The target is an RNA-binding protein with a PAS domain, from Mycolicibacterium, and the binder is a nanobody.

Target sequence: MPDGDGPAVDEAGPPQMHVGWFRFFADDERWDWSPEAQPVDRERVTRLLDGQRTATQPFTARDRIVDERGEVHDVAVVGHPLSDDGKVVGTQGVYVHVAPADAIRQQSISAAVAEIAENRSAIEQAKGMLMLIYRLDADQAFDLLKWRSQETNTRLRNLAAQLTADVVAMDYGDTLPTRAQFDEILLTAHLRIPDTG

Starting binder: EVQLVESGGGLVQPGGSLRLSCAASGGTSSLSKMGWFRQAPGKEREFVAAIFVVVGLGAYADSVKGRFTISADNSKNTAYLQMNSLKPEDTAVYYCAKGSDGRYSDWGQGTLVTVSS

Predicted starting complex, target first:
């Protein structure tokens, strides 16, 4: 549902892309959808997720659907486990539905998938750096990152991305920067997070 | 269940020093993250300092940075707050808190620090 009174898109015009989010709760088989989700997209995503509703790992799924006019639609989902207290209770994610095919539609699907994957990569990169800097295992490194996120009331992904950017910007001589330099970066990274959201 | 007992509060002159201690007992967890908070009369509780104990990394409110130092001794299950260059505006009841999964869930009773001539 595009918000606003902008010019109407002609239905006979270029391909359209619909993006939304979903959550599935296995206990009562309940779905939550983004407000813009069309019934046909809900049905397509539900079918795509058959067998993935309690997946224990992140996943992607794609399907091609031919409508009653013979036009091809691509639907893609990027999903991951919905967890409560360390147990998988369902699945959540985002979907992309791109109207009939051309090169622009394929490019749009790839861009949406790349954005979601980039977000998860930032957290893993930050964990790896903290493991090296502070000689921590992965759980301890995640706990350290989470501690800073909670103490500064910043989103974990944003903090991880900023920490990564700060470390990349450091001078890479023949030796790593000092522990004190890393400490300062970790303690102040939240102050450098761009105000874009 | 964890019990936190603060000690070391008292009356001190401006410019003086105090060391607060927070002994933890009764839990099965070692120290993981500890914090100190304070509440002056008629004001809301405010953050003072916190420590991520595994690596000894401390974070401080701007108002105390450079004057206060947080530390922890896992062998004694105790966190400390060294307060130097004390000012009258540091007068408050100081609370220690212990974090676990989530936010600070365990709190001490508080110890009064009065900075006055």
């Amino acid at each position: 549902m595009p918000d606003g009174d902008g010019p109407a898109v002609d239905e006979a015009g270029p391909p359209q892309m619909h993006v939304g989010w979903f959550r599935f709760f296995a206990d009562d088989e309940r779905w939550d959808w983004s407000p813009e989700a069309q019934p046909v997209d809900r049905e397509r995503v539900t079918r795509l997720l058959d067998g993935q509703r309690t997946a224990t790992q992140p996943f992607t799924a794609r399907d091609r659907i031919v409508d009653e006019r013979g036009e091809v639609h691509d639907v893609a989902v990027v999903g991951h486990p919905l967890s409560d207290d360390g147990k998988v209770v369902g699945t959540q994610g985002v979907y992309v539905h791109v109207a009939p095919a051309d090169a622009i539609r394929q490019q749009s699907i790839s861009a949406a998938v790349a954005e979601i994957a980039e977000n998860r990569s930032a957290i893993e990169q930050a964990k790896g750096m903290l493991m090296l800097i502070y000689r921590l295992d992965a759980d301890q490194a995640f706990d350290l990152l989470k501690w800073r996120s909670q103490e500064t009331n910043t989103r974990l992904r944003n903090l991880a991305a900023q920490l990564t950017a700060d470390v990349v910007a450091m001078d890479y001589g023949d030796t790593l920067p000092t522990r004190a330099q890393f400490d300062e970066i970790l303690l102040t990274a939240h102050l450098r997070i761009p105000d874009t959201g | 269940e964890v019990q936190l007992v603060e000690s070391g509060g008292g009356l001190v002159q401006p410019g003086g020093s105090l060391r607060l201690s927070c002994a933890a007992s009764g839990g099965t967890s070692s120290l993981s993250k500890m914090g100190w908070f304070r509440q002056a009369p008629g004001k809301e509780r405010e953050f003072v300092a916190a420590i991520f104990v595994v690596v000894g990394l401390g974070a401080y409110a701007d108002s105390v940075k450079g004057r206060f130092t947080i530390s922890a001794d896992n062998s004694k299950n105790t966190a400390y707050l060294q307060m130097n260059s004390l000012k009258p505006e540091d007068t408050a009841v100081y609370y220690c808190a212990k974090g676990s999964d989530g936010r600070y869930s365990d709190w001490g009773q508080g110890t009064l620090v009065t900075v006055s001539s």

Every structure described here was computed, and every judgement of binding was read from those predicted complexes and their interface scores, not measured in a laboratory.

Trial 1 applied the mutation F52I to the starting design, which served as the first incumbent. Counting straight along the binder chain, F52 lies in CDR2, where its ring packed against D143, L144 and W147 on a target helix. Predicted status of F52I: affinity greatly diminished versus the incumbent, which stayed in place. The model gave no reliable placement for I52, so its contacts cannot be read. A likely reason is that isoleucine is smaller and has no aromatic ring to set against W147.

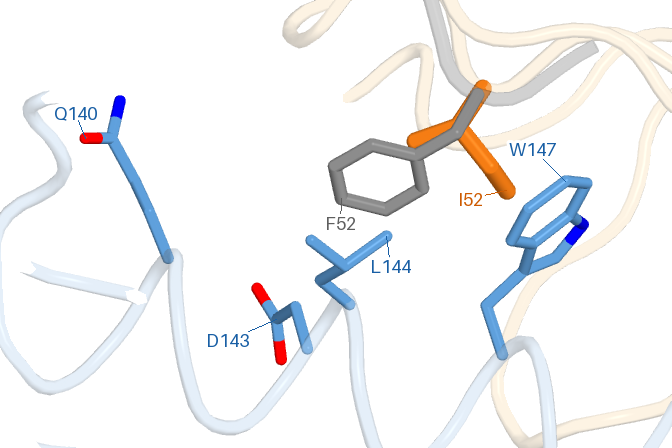
F52I laid onto the earlier design's pose, with the old side chain gray, the new one orange, and target residues Q140, D143, L144 and W147 blue. Throughout, dashed lines are the polar contacts of just the one model drawn; the discussion ignores those that don't recur across predictions.

Trial 2 made F52M at the same CDR2 position, again replacing the phenylalanine that packed on the target's D143, L144 and W147. Log: F52M against the incumbent -> predicted far worse. The incumbent was kept. M52 had no dependable modelled position either. Methionine is long, flexible and greasy, so hydrophobicity alone may not be enough here; the missing ring is again a plausible cause.

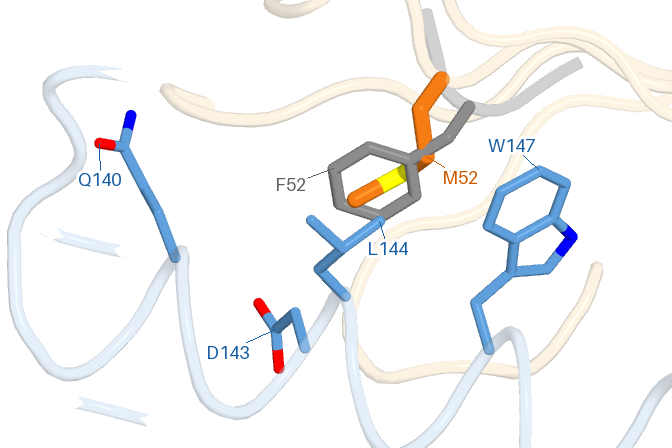
F52M beside target residues Q140, D143, L144 and W147.

Trial 3 combined two CDR2 mutations, F52W and L57W. F52 held the contacts already described, while L57 packed on the target's W147, D183, L186 and L187. Applied to this binder, the pair is predicted to be strongly detrimental to binding the target, and the incumbent remained. Neither tryptophan was placed with confidence. Two larger side chains may have been too much for the space available, but the trial cannot say which one did the harm.

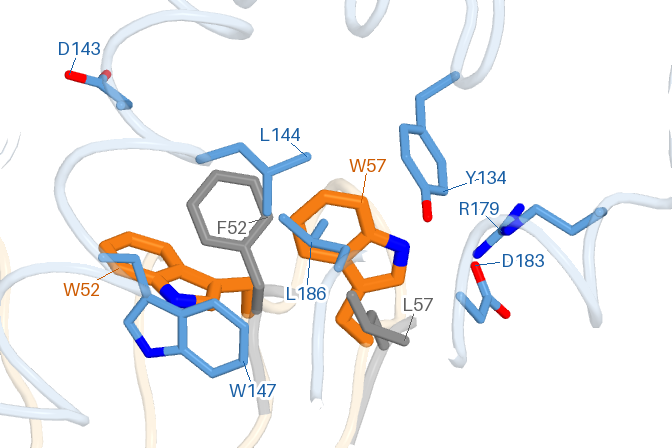
F52W and L57W laid onto the earlier design's pose, near target residues Y134, D143, L144, W147, R179, D183 and L186.

Trial 4 made F52P, once more exchanging the ring that sat against the target's D143, L144 and W147. Predicted status of F52P: affinity greatly diminished versus the incumbent, which was not replaced. The model could not position P52 convincingly. Proline is small, lacks an aromatic ring and restricts the backbone, any of which could plausibly hurt in this loop.

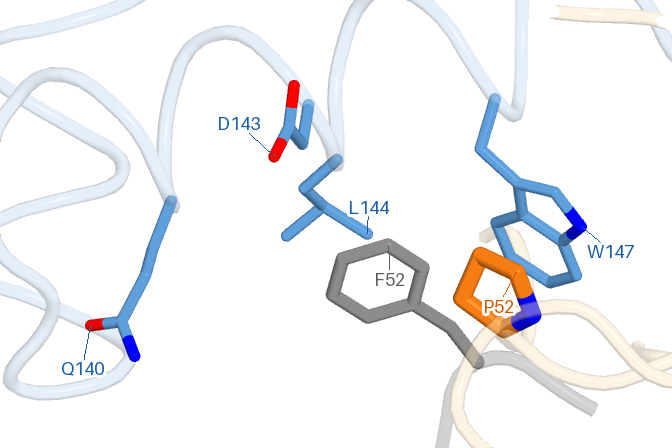
F52P laid onto the earlier design's pose, near target residues Q140, D143, L144 and W147.

Trial 5 moved to CDR3 with D101Y. The binder's D101 carried a negative charge and formed a salt bridge with the target's K146. Log: D101Y against the incumbent -> predicted far worse. The incumbent held. No trustworthy contacts were available for Y101. The simplest inference is that an uncharged tyrosine cannot replace the ionic pairing with K146.

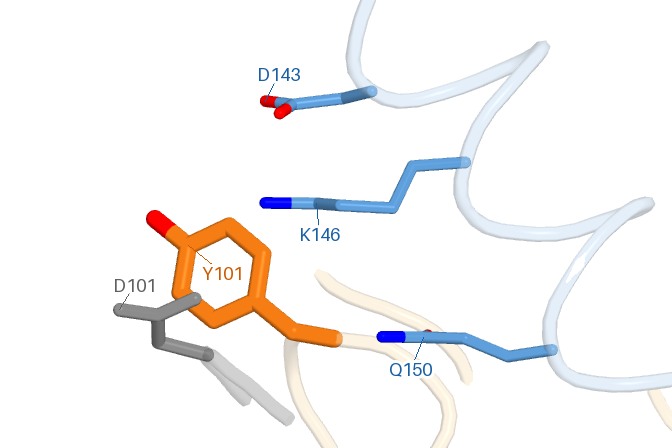
D101Y laid onto the earlier design's pose, near target residues D143, K146 and Q150.

Trial 6 made Y104R, also in CDR3. Y104 both hydrogen-bonded to and packed against the target's E151. Applied to this binder, Y104R is predicted to be detrimental to binding the target, so the incumbent stayed. The new arginine had no well-defined position. Its positive charge should suit E151 on paper, but that apparently did not make up for losing tyrosine, perhaps because the aromatic packing went with it.

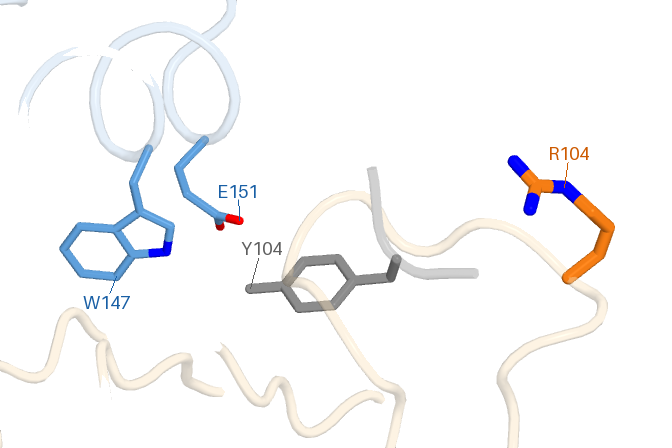
Y104R laid onto the earlier design's pose, near target residues W147 and E151.

Trial 7 returned to CDR2 with V55I. V55 packed on the target's Y134 and L136, and its backbone hydrogen-bonded to R179. Predicted status of V55I: affinity improved over the incumbent. The mutation was carried forward, and the V55I design became the incumbent. I55 kept all those contacts and also packed on L144. Isoleucine has one more carbon than valine, which probably let it cover more of this greasy patch.

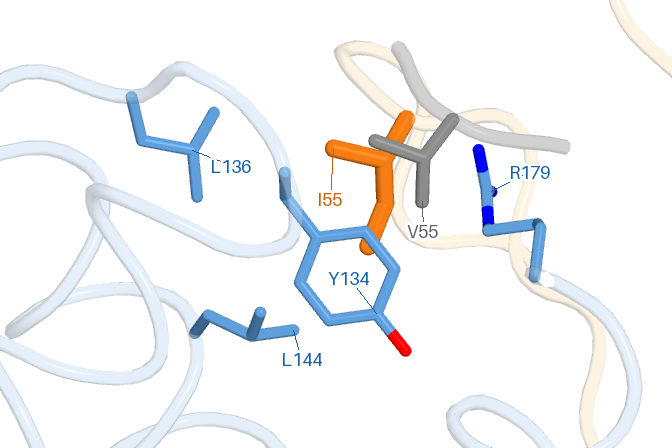
V55I beside target residues Y134, L136, L144 and R179.

Trial 8 changed that new residue and a neighbor in CDR2 together: I55K and G58N. I55 had the contacts just listed, while G58 only grazed the target's L187. Log: I55K with G58N against the incumbent -> predicted far worse. Neither mutation was kept. No firm contacts could be read for K55 or N58. A charged lysine would fit poorly among Y134, L136 and L144, a likely problem, though the contribution of G58N was not separated out.

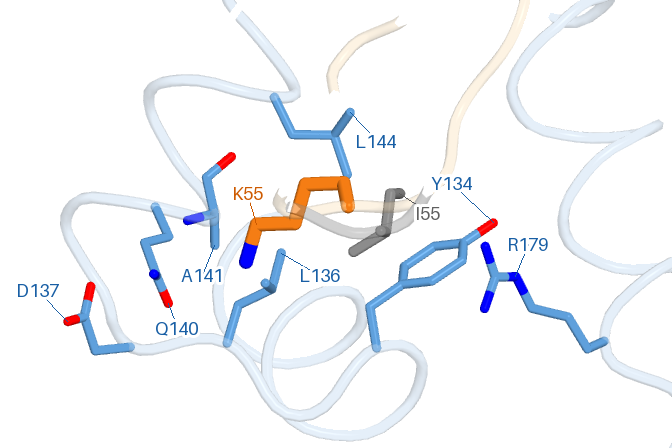
I55K laid onto the earlier design's pose, near target residues Y134, L136, D137, Q140, A141, L144 and R179.

Trial 9 made F52Y, which keeps an aromatic ring in CDR2 but adds a hydroxyl. In the incumbent, F52 still packed on the target's D143, L144 and W147. Applied to this binder, F52Y is predicted to be detrimental to binding the target, and the incumbent stood. This time the new residue was clearly placed: Y52 packed on L144 and W147, and its side chain hydrogen-bonded to D143 and to the backbone of Q140. These contacts look favorable and do not explain the loss.

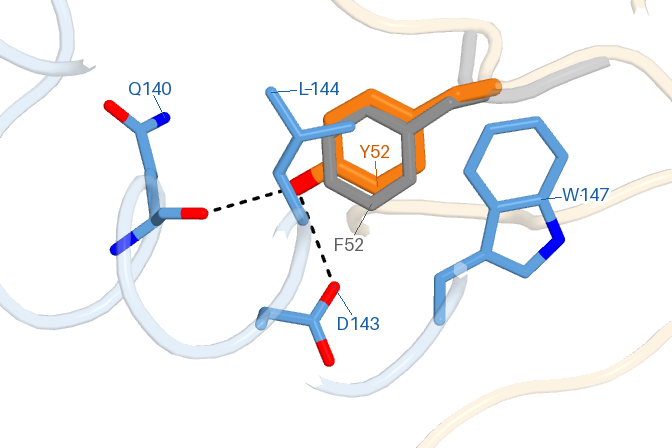
F52Y beside target residues Q140, D143, L144 and W147.

Trial 10 tested D101Y again, now with I55 in the background. D101 kept its salt bridge to the target's K146, but its negative charge also lay close to the target's D32 and D143. Predicted status of D101Y: affinity diminished versus the incumbent, which remained. Y101 hydrogen-bonded to D143 and packed on D143 and K146. Tyrosine removed the crowding of like charges but also the salt bridge, and losing the latter probably mattered more.

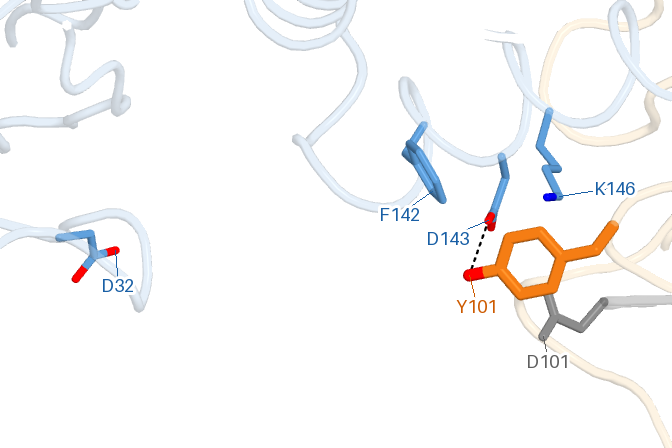
D101Y beside target residues D32, F142, D143 and K146.

Trial 11 joined V54L in CDR2 with G102R in CDR3. V54 made only slight contact with the target's L136 and Q140, and G102 did little more than brush Q150. Log: V54L with G102R against the incumbent -> predicted better. Both mutations were carried forward into a new incumbent. L54 now packed properly on L136 and Q140, while R102 had no lasting contact with the target. Leucine's extra reach is the more visible explanation, but the two changes were never tested apart.

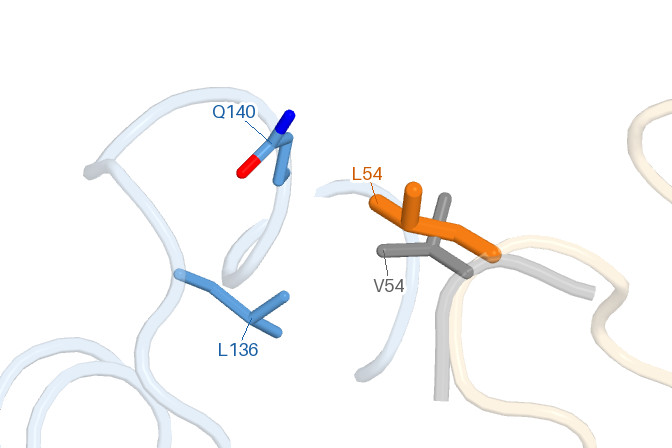
V54L beside target residues L136 and Q140.

Trial 12 repeated F52Y on this updated design, where F52 still packed on the target's D143, L144 and W147. Applied to this binder, F52Y is predicted to be roughly neutral for binding the target, so the incumbent kept its phenylalanine. Y52 held all three packing contacts and hydrogen-bonded to D143. Elsewhere, the binder's K33 formed a salt bridge with D143, while its D101 came near that same acidic residue. These gains and costs may roughly have cancelled.

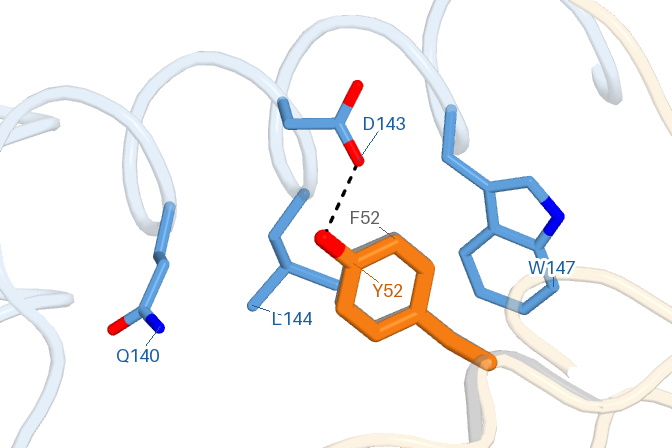
F52Y, with the old binder laid onto the new pose, near target residues Q140, D143, L144 and W147.

Trial 13 paired two CDR3 mutations, S100Y and R103D. S100 lightly touched the target's Q150, and R103 formed a salt bridge with E151. Predicted status of the pair: affinity diminished versus the incumbent, which was retained. The whole modelled pose shifted. Y100 packed on the target's F25, L82 and V89, D103 lay loosely near R23 and Q150, and D101 came close to the like-charged D143. Reversing the charge at 103 gave up the pairing with E151, a probable cost, but the two mutations cannot be judged separately.

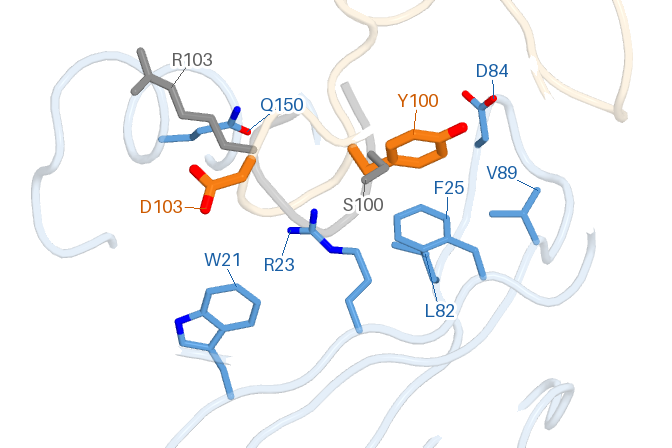
S100Y and R103D, with the old binder laid onto the new pose, near target residues W21, R23, F25, L82, D84, V89 and Q150.

Trial 14 made G99R, at the start of CDR3. G99 had no lasting contact with the target. Log: G99R against the incumbent -> predicted better. The mutation was carried forward, giving a new incumbent. R99 hydrogen-bonded to the target's Q150 and formed a salt bridge with E151, and the binder's K33 gained a salt bridge with D143. Placing a positive charge beside an acidic residue is the likely source of the gain.

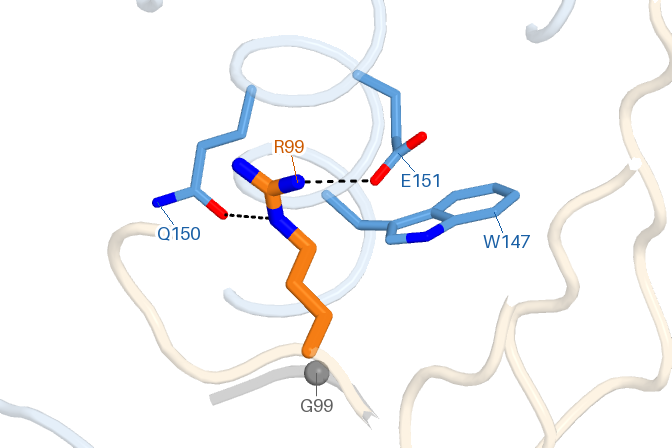
G99R, with the old binder laid onto the new pose, near target residues W147, Q150 and E151.

Trial 15 made F52V, replacing the CDR2 ring that packed on the target's D143, L144 and W147. Applied to this binder, F52V is predicted to be strongly detrimental to binding the target, and the incumbent was unchanged. V52 could not be placed reliably. Valine is much smaller than phenylalanine and has no ring, which probably left this part of the helix poorly covered.

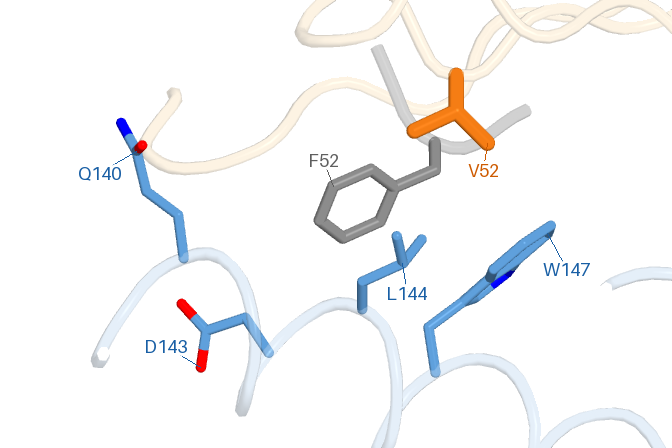
F52V beside target residues Q140, D143, L144 and W147.

The best design overall was therefore the one from trial 14, carrying V54L, V55I, G99R and G102R. It is predicted to bind far better than the starting nanobody, though confidence in its modelled interface is only moderate.

Final binder: EVQLVESGGGLVQPGGSLRLSCAASGGTSSLSKMGWFRQAPGKEREFVAAIFVLIGLGAYADSVKGRFTISADNSKNTAYLQMNSLKPEDTAVYYCAKRSDRRYSDWGQGTLVTVSS

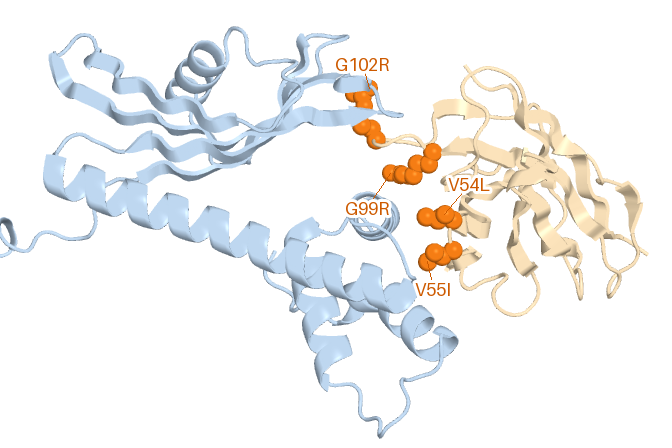
The whole final complex, with the target pale blue, the binder pale orange, and the side chains that differ from the start shown as orange spheres.

Taken together, the predictions favor a binder that offers this target a greasy CDR2 flanked by well-placed charges. Position 52 wants an aromatic ring against L144 and W147. Phenylalanine is the safest choice; tyrosine was worse in one background and about equal in another, while isoleucine, methionine, valine and proline all fared far worse. Tryptophan failed only alongside L57W, so its own effect is unknown. Leucine at 57 packs on W147, D183, L186 and L187 and is best left alone.

Position 55 suits a branched hydrophobic residue, with isoleucine ahead of valine over Y134, L136 and L144. Lysine there is best avoided, although it was tried only with G58N. Leucine at 54 appears to help by packing on L136 and Q140, with the caution that it arrived together with G102R.

The target's charges call for opposite partners. An acidic residue at 101 suits K146, and tyrosine was worse there in both backgrounds. Arginine at 99 suits E151 and Q150, while K33 can pair with D143. At 104, tyrosine served better beside E151 than arginine did, so matching charge is not always enough. Finally, the predictions advise against combining S100Y with R103D, which shifted the pose and gave up a salt bridge to E151.